# Reshaping a minibinder against the DNA end protector protein

The target was a T4 gp02-like DNA end protector protein, of which this sequence may represent one domain.

Target sequence: MDSLKLVKNLIKTKSVEKGQILKPGNLVIFKYNPKDTSVKYDRTPLCLVLRKSKSYTLGINFHWCPIPMRKMLLNAIFRLNKKNIKENKPLDIDWYRIKPMLKKFGFFPIIRLYINSRIYRRAVKIPNENMKQIIETKTETFIGVSAEALYKKALRDSKVSSKSKK

The site was a mostly helical surface where nonpolar side chains lay among lysines and arginines. A 69-residue minibinder met it mainly through its first and third helices.

Starting design: MSEETLKYFMRKRYEEGLELAKGNPELIKKVEKLWEKFKKAKTFEEMLEVFEDLIFLILEAEEEKKKKQ

This is the structural model for those sequences.
């Protein structure tokens, strides 16, 4: 089943023009047409937008995390945003707090850069009240690789040799 | 994230927490309490909750240290 169609049915919402919703603090699911099709990609990223420029969208793709870690990450973000969540406002993305937090969790490799012209024209914004439901739903569309395998590889590439003192 | 990977990062945060807490007995006590709670956790979900608590303890302590400098 098409992941966007699944999400639209679950939360009773419509696809809209991507420029209306690709904004910092929004959780968005979109179809993506990668430039290099020989590299395995998630074709339907579930992306918390961190930054948007004319050409690029930088975000956290929750699909790179197993569901228990998605829950933990979302809870951590909500912990920083209780007022905005209650008022259904965009999450407050304070990069100086988010980046160190992601690094300490080991989530830094899940920050992804998307070429805007390769994001399909219509996408779906996940309302704040539906974020927990949607991140716990399997909506990833990886081709030829698992999210866990990609995460482990990215984590190994970022690791520093450990010398335990305890 | 596997349980093995979680344990690796938890140990790293524990070591970081103790280093940050040098000279602060109350903070050391909090870090040690979370480490004991992690070792006693029975489920992966419980481990994740303690891991998150330790990370926010460290982040808050780092922010307080910066304000005093």
């Amino acid at each position: 089943m098409d992941s966007l169609k699944l999400v639209k049915n679950l939360i009773k919402t419509k696809s809209v023009e991507k420029g209306q919703i690709l904004k910092p603090g929004n959780l968005v699911i979109f179809k993506y047409n990668p430039k290099d099709t020989s590299v395995k990609y998630d074709r339907t990223p579930l992306c918390l937008v961190l930054r948007k420029s004319k050409s690029y969208t930088l975000g956290i793709n929750f699909h790179w995390c197993p569901i228990p870690m998605r829950k933990m990450l979302l809870n951590a973000i909500f912990r920083l945003n209780k007022k905005n969540i209650k008022e259904n406002k965009p999450l407050d993305i304070d990069w100086y707090r988010i980046k160190p937090m992601l690094k300490k969790f080991g989530f830094f490799p899940i920050i992804r850069l998307y070429i805007n012209s390769r994001i399909y024209r219509r996408a779906v914004k996940i309302p704040n009240e539906n974020m927990k439901q949607i991140i716990e739903t399997k909506t990833e569309t990886f081709i030829g690789v698992s999210a866990e395998a990609l995460y482990k590889k990215a984590l190994r590439d970022s690791k520093v040799s450990s010398k335990s003192k305890k | 994230m596997s349980e093995e990977t979680l344990k690796y990062f938890m140990r790293k945060r524990y070591e970081e927490g103790l280093e940050l807490a040098k000279g602060n007995p109350e903070l050391i006590k909090k870090v040690e309490k979370l480490w004991e709670k992690f070792k006693k956790a029975k489920t992966f979900e419980e481990m994740l909750e303690v891991f998150e608590d330790l990370i926010f303890l460290i982040l808050e302590a780092e922010e307080e240290k910066k304000k005093k400098q």

Binder helix 3 lay across target M72, A76, R79, M101 and F105, while helix 1 reached target G106, L155 and K159. Both helices contacted target K104.

Each step mutated the running best, initially the starting design. All structures and outcomes here were computed from predictions of the interface, not measured.

## Step 1: E52M

Taken alone, the E52M variant was predicted to bind less tightly than the running best. Binder E52, in helix 3, had rested against target M72, A76 and F105, hydrogen-bonded to the A76 backbone and formed a salt bridge with R79. The methionine variant could not be placed reliably, suggesting that a flexible nonpolar chain was no substitute for glutamate.

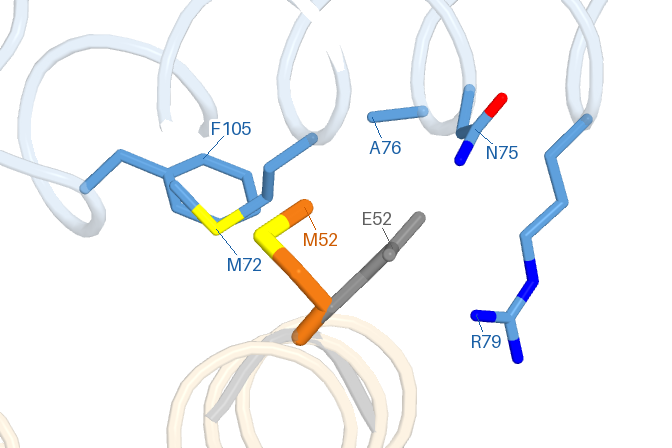
E52M laid onto the earlier pose near target M72, A76, R79 and F105, with the old side chain gray, the new one orange and target residues blue. Throughout, dashed lines are the polar contacts of just the one model drawn; a bond that most other predictions lack is treated as absent in the text.

## Step 2: F9L+F56I

Against the target, F9L+F56I made for a worse predicted binder. In helix 1, binder F9 had touched target G106 and L155, while F56 in helix 3 had covered target A76, R79, L80 and M101. Smaller aliphatic groups may have filled these spaces poorly, but the model gave no dependable arrangement, and neither mutation could be blamed individually.

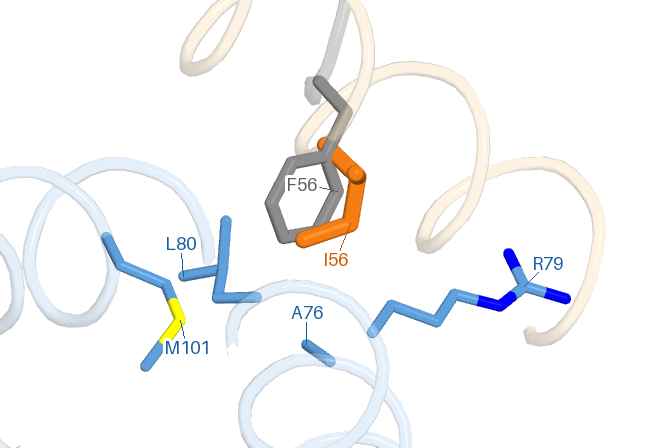
F56I beside target A76, R79, L80 and M101.

## Step 3: F51H

For the F51H variant, binding at the interface was predicted to be far worse. Binder F51, in helix 3, had leaned on target F105, and the variant's placement was uncertain. Histidine is also a ring, but smaller and more polar, and probably suited this nonpolar neighbor poorly.

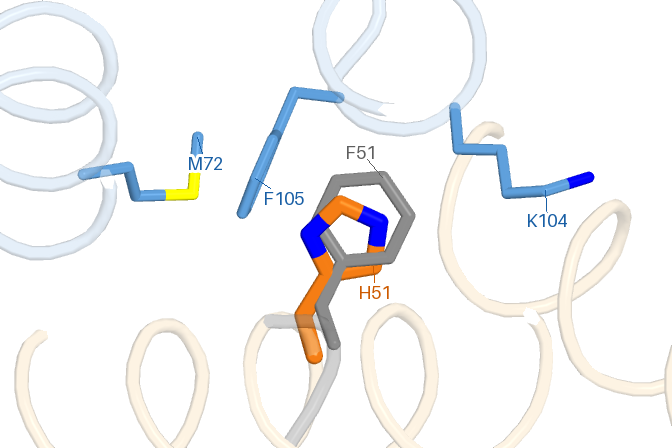
F51H near target M72, K104 and F105.

## Step 4: R13S+E52D

The R13S+E52D variant was expected to bind less tightly than the running best. Binder R13, in helix 1, had lain against target K104 and hydrogen-bonded to its backbone. Serine is much shorter, and aspartate at binder position 52 keeps the charge with less reach toward target M72, R79 and F105. Either shortening could have mattered, and no trustworthy structure emerged.

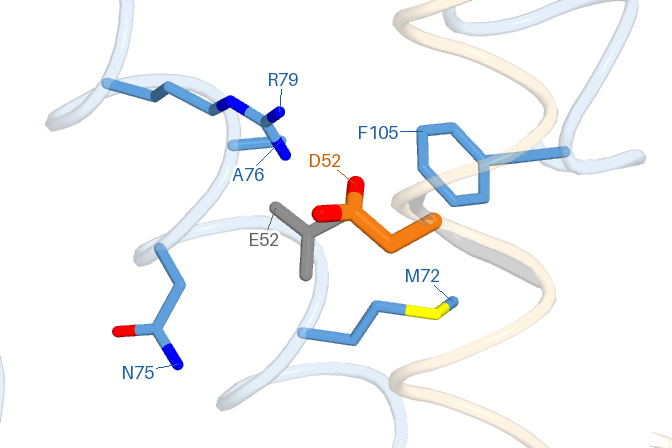
E52D laid onto the earlier pose near target M72, A76, R79 and F105.

## Step 5: E52L

E52L made for a worse binder in the prediction. Leucine might seem a natural partner for target M72 and F105, yet the variant found no convincing fit. As with methionine, hydrophobicity apparently could not replace glutamate's slender stem and charged tip.

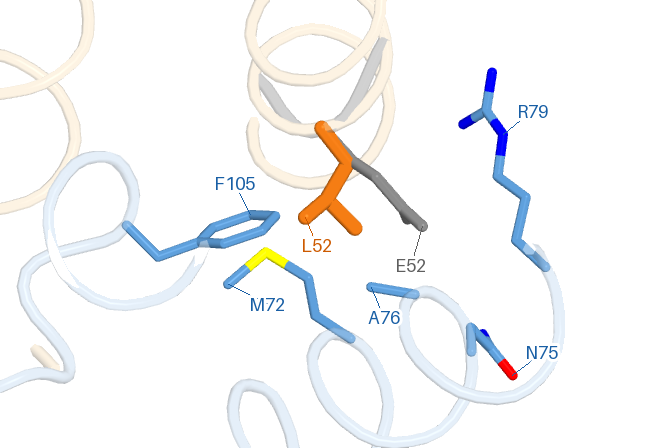
E52L superimposed on the earlier pose beside target M72, A76, R79 and F105.

## Step 6: I55M

With I55M, the modelled interface bound far worse. Binder I55, in helix 3, had nestled against target K104 and F105, whereas methionine's contacts could not be established. Isoleucine branches close to the backbone, so a longer, unbranched chain may have fitted this space badly.

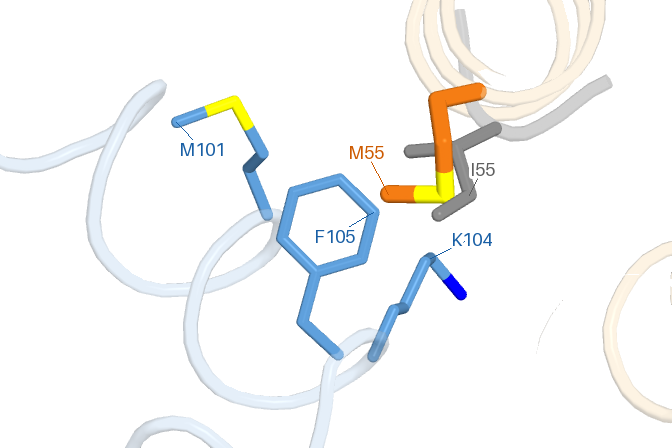
I55M beside target M101, K104 and F105.

## Step 7: E52Y

On its own, E52Y was predicted to leave binding much weaker than in the running best. The variant had no reliable position on the target. Tyrosine removed the charge and added a bulky ring, which may have crowded the surface around target M72 and A76.

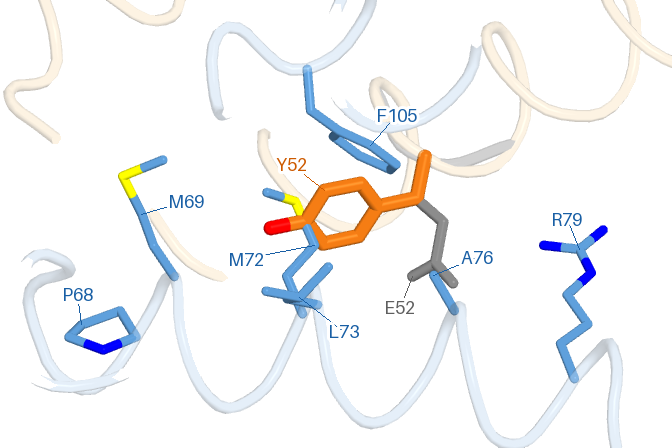
E52Y laid onto the earlier pose among target P68, M69, M72, L73, A76, R79 and F105.

## Step 8: E16D

Against the target, E16D made for a far worse predicted binder. Binder E16, in helix 1, had formed a salt bridge with target K104. Aspartate carries the same charge on a chain one carbon shorter, so lost reach was a plausible cause, although the structure was too uncertain to confirm it.

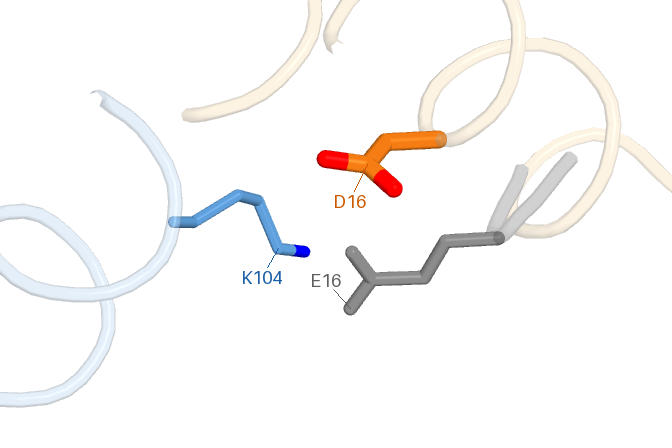
E16D beside target K104.

## Step 9: F51I

For the F51I variant, the computed interface bound worse. Its contacts remained unresolved, but the setback was smaller than with histidine. Facing target F105, nonpolar character seemed to help, with phenylalanine's broad ring still preferred.

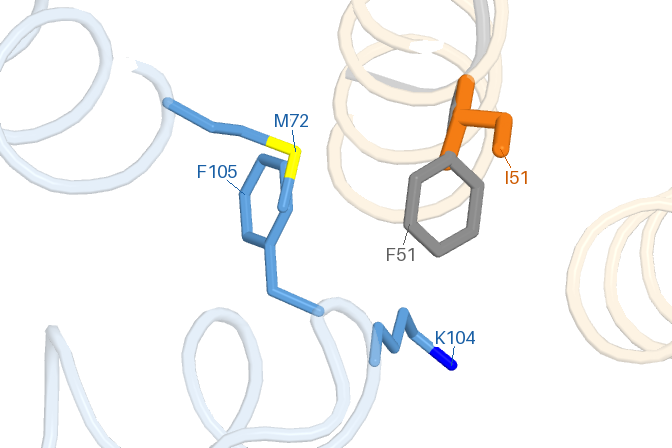
F51I near target M72, K104 and F105.

## Step 10: T5I+R13N

Taken together, T5I+R13N was predicted to tighten binding, and this variant became the running best. In helix 1, binder T5 had only grazed target L155, whereas I5 packed against target Y151, K152 and L155. Binder N13 kept arginine's packing and backbone hydrogen bond with target K104 while removing a positive charge beside that lysine.

Elsewhere, binder F56 gained contact with target F105 and binder L59 with target P100, while binder M1 and L48 lost their packing against target Y151 and P68, respectively. Better nonpolar contact, reduced repulsion or both could explain the gain.

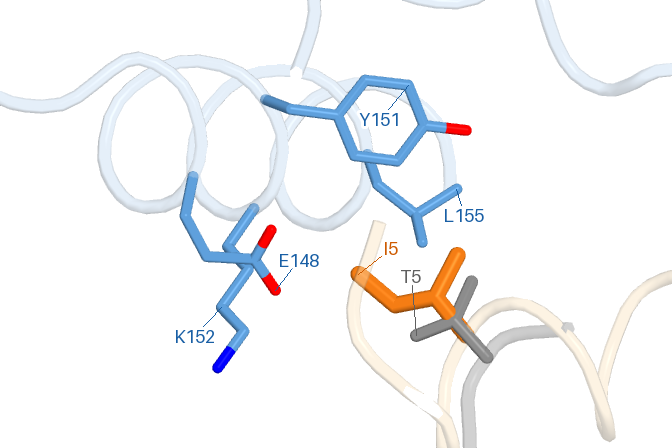
T5I beside target E148, Y151, K152 and L155.

## Step 11: E62V

E62V made for a far worse binder in the model. Binder E62, in helix 3, had paired with the charge of target K104, but valine held no lasting contact. The binder shifted, its M1 losing target M69 and E148 and its I5 losing target L155. The salt bridge had probably helped hold the whole binder in position.

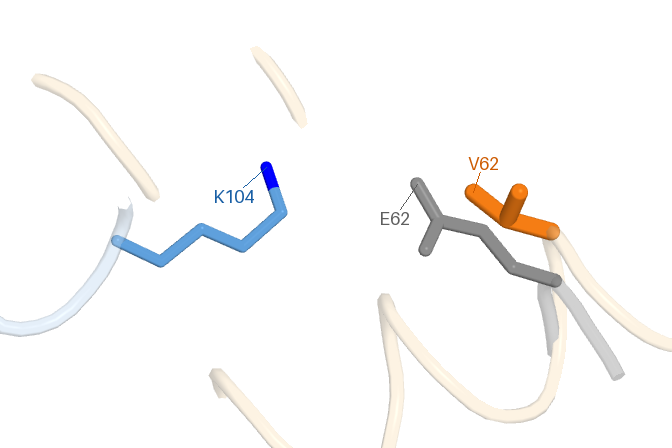
E62V beside target K104.

## Step 12: F51E

For the F51E variant, the interface was expected to bind far worse. Binder F51 now touched both target M72 and F105, and glutamate left no credible bound arrangement. Burying a charge there would be costly, consistent with the apparent preference for a nonpolar ring.

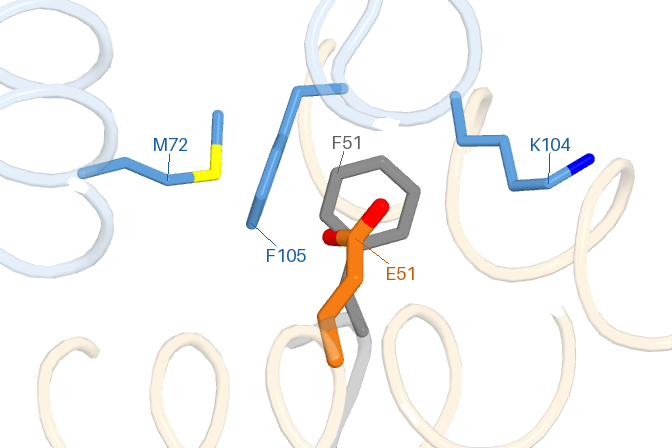
F51E near target M72, K104 and F105.

## Step 13: I55V

Taken alone, the I55V variant was predicted to bind more tightly than the running best, and was carried forward. Valine retained contact with target K104 and F105, while binder M1 lost its backbone hydrogen bond to target E148. These contacts did not explain the gain, though the contrast with methionine suggested a preference for a compact, branched side chain.

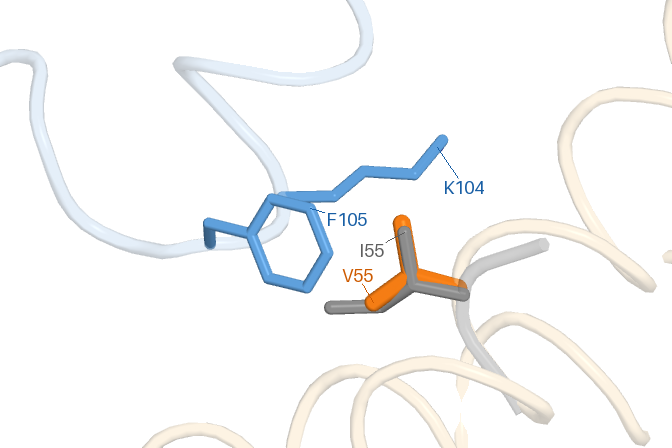
I55V beside target K104 and F105.

## Step 14: F9Y

Against the target, F9Y made for a better predicted binder and joined the running best. Tyrosine stayed against target G106 but no longer packed against L155, and binder F56 lost contact with target M101. The added hydroxyl may have suited a partly exposed position, but no new contact accounted for the improvement.

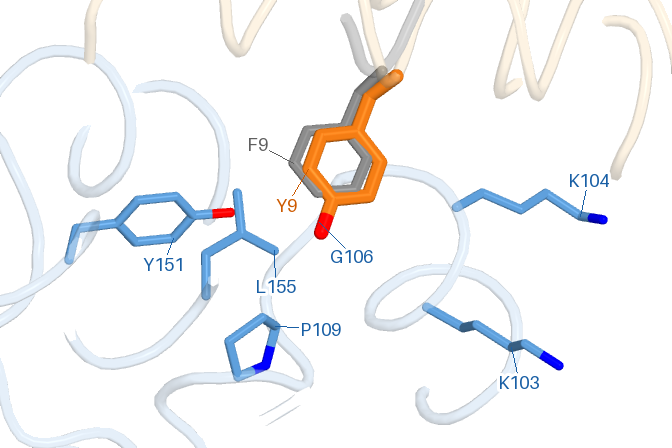
F9Y among target K103, K104, G106, P109, Y151 and L155.

## Step 15: L48A+D53E

With L48A+D53E, the modelled interface bound worse. In helix 3, binder L48 had only brushed target P68 and M72, and alanine kept a faint touch on M72. Binder D53 had formed a salt bridge with target R79, which E53 did not maintain.

Binder E52 took up R79 instead and left target M72. Binder M1 moved from target M69 to E148, and binder S2 met target P68. This rearrangement apparently did not compensate, though the pair alone could not show which mutation was responsible.

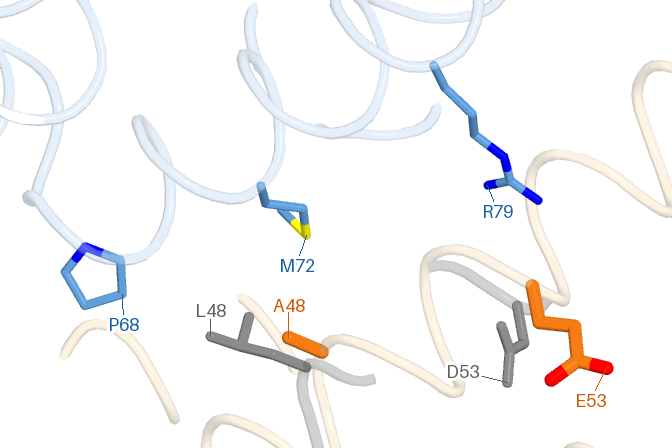
L48A+D53E near target P68, M72 and R79.

## Step 16: E52M+D53E

The E52M+D53E variant was predicted to bind far less tightly than the running best. The binder moved: position 52 traded target M72 and F105 for L58, W95 and I111, while position 53 traded target R79 for W95 and a salt bridge with K99. Binder M1, F56 and L59 lost target M69, F105 and P100, respectively. The new contacts probably reflected displacement from the preferred site.

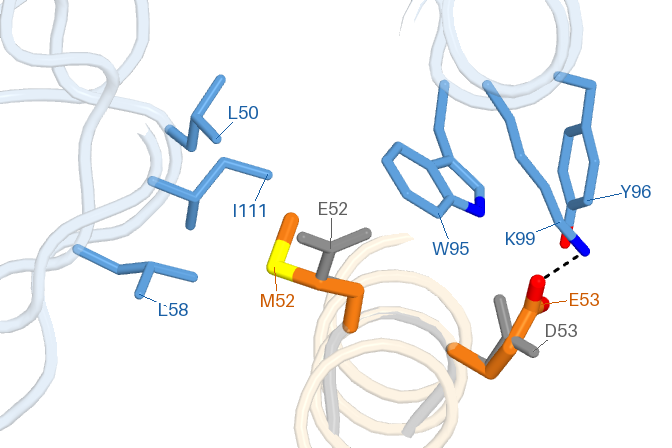
E52M+D53E near target L58, W95, K99 and I111, with the old binder laid onto the new pose.

## Step 17: D53E

By itself, D53E made for a far worse predicted binder. The salt bridge with target R79 disappeared, and glutamate found no stable partner. Because the charge was unchanged, aspartate's shorter geometry probably mattered.

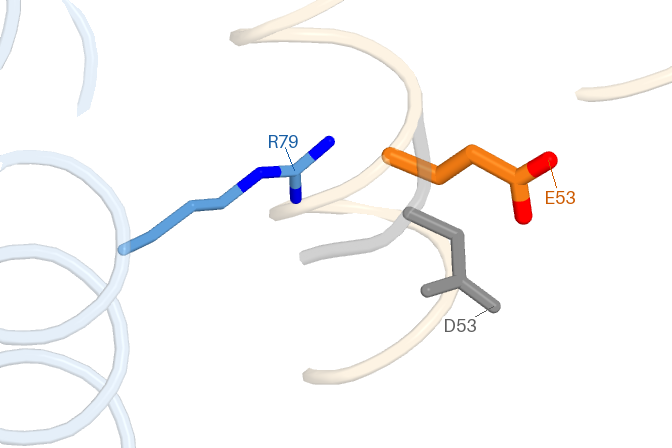
D53E beside target R79.

## Step 18: E52M

For E52M in the updated running best, the computed interface bound far worse. Methionine kept target M72 and F105 and added N75 and A76, but the binder shifted. Binder E52 had no salt bridge with target R79 in this background, so losing that bond could not be the explanation. Glutamate may instead have helped set the helix's position.

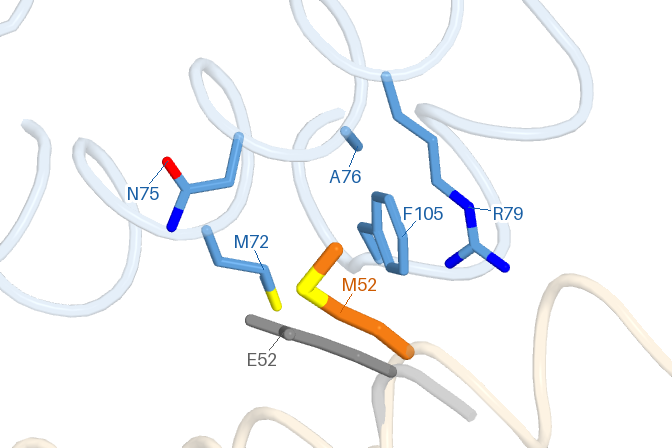
E52M among target M72, N75, A76, R79 and F105.

## Step 19: N13P

Taken alone, the N13P variant was expected to bind much less tightly than the running best. Binder N13 had hydrogen-bonded to the backbone of target K104, and the variant could not be positioned with confidence. Proline cannot donate that bond and probably also disrupted helix 1.

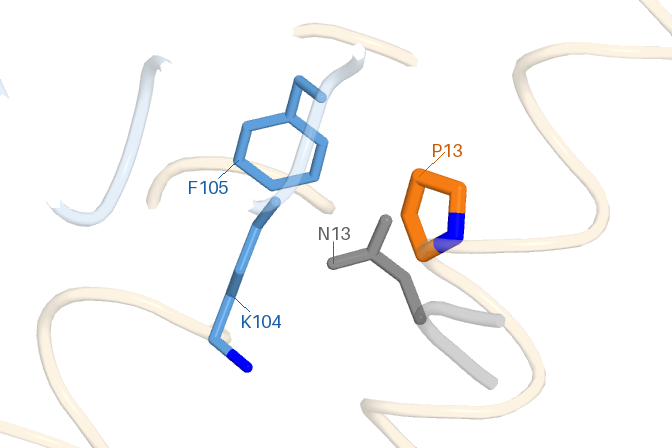
N13P near target K104 and F105.

## The resulting design

The overall best carried T5I+F9Y+R13N+I55V. It was predicted to bind far better than the starting design, with a confidently modelled interface.

Final sequence: MSEEILKYYMRKNYEEGLELAKGNPELIKKVEKLWEKFKKAKTFEEMLEVFEDLVFLILEAEEEKKKKQ

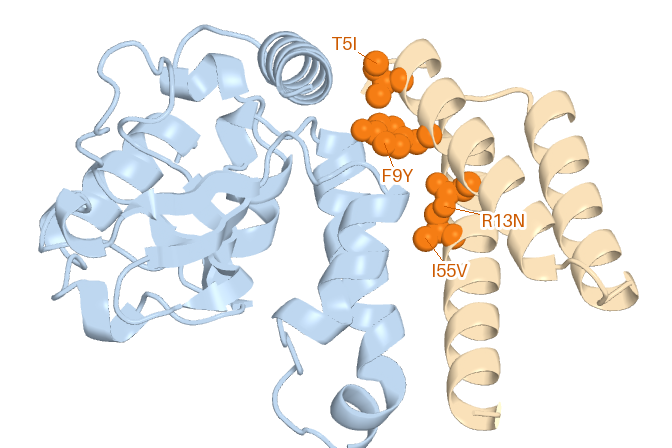
The final complex, with the target pale blue, the binder pale orange and side chains that differ from the start as orange spheres.

## What this target wants from a binder

The predictions favored a nonpolar center on binder helix 3: phenylalanine at 51 against target M72 and F105, and compact valine at 55 against target K104 and F105. Binder F44, F56, I58 and L59 extended this packing, although none was tested alone.

Around that center, they favored acids of particular lengths. Binder E16 and E62 paired with target K104, and binder D53 with target R79. At binder position 52, beside target M72 and F105, no replacement tried matched glutamate.

On binder helix 1, they favored tyrosine at 9 against target G106. Isoleucine at 5, against target Y151, and neutral asparagine at 13, bonded to the target K104 backbone, were supported only as a pair.

The predictions argued against polar residues at binder position 51, a long chain at 55, nonpolar or aromatic replacements at 52, removing the acid at 62 and proline at 13. Even exchanging aspartate and glutamate at 16 or 53 carried a large predicted cost.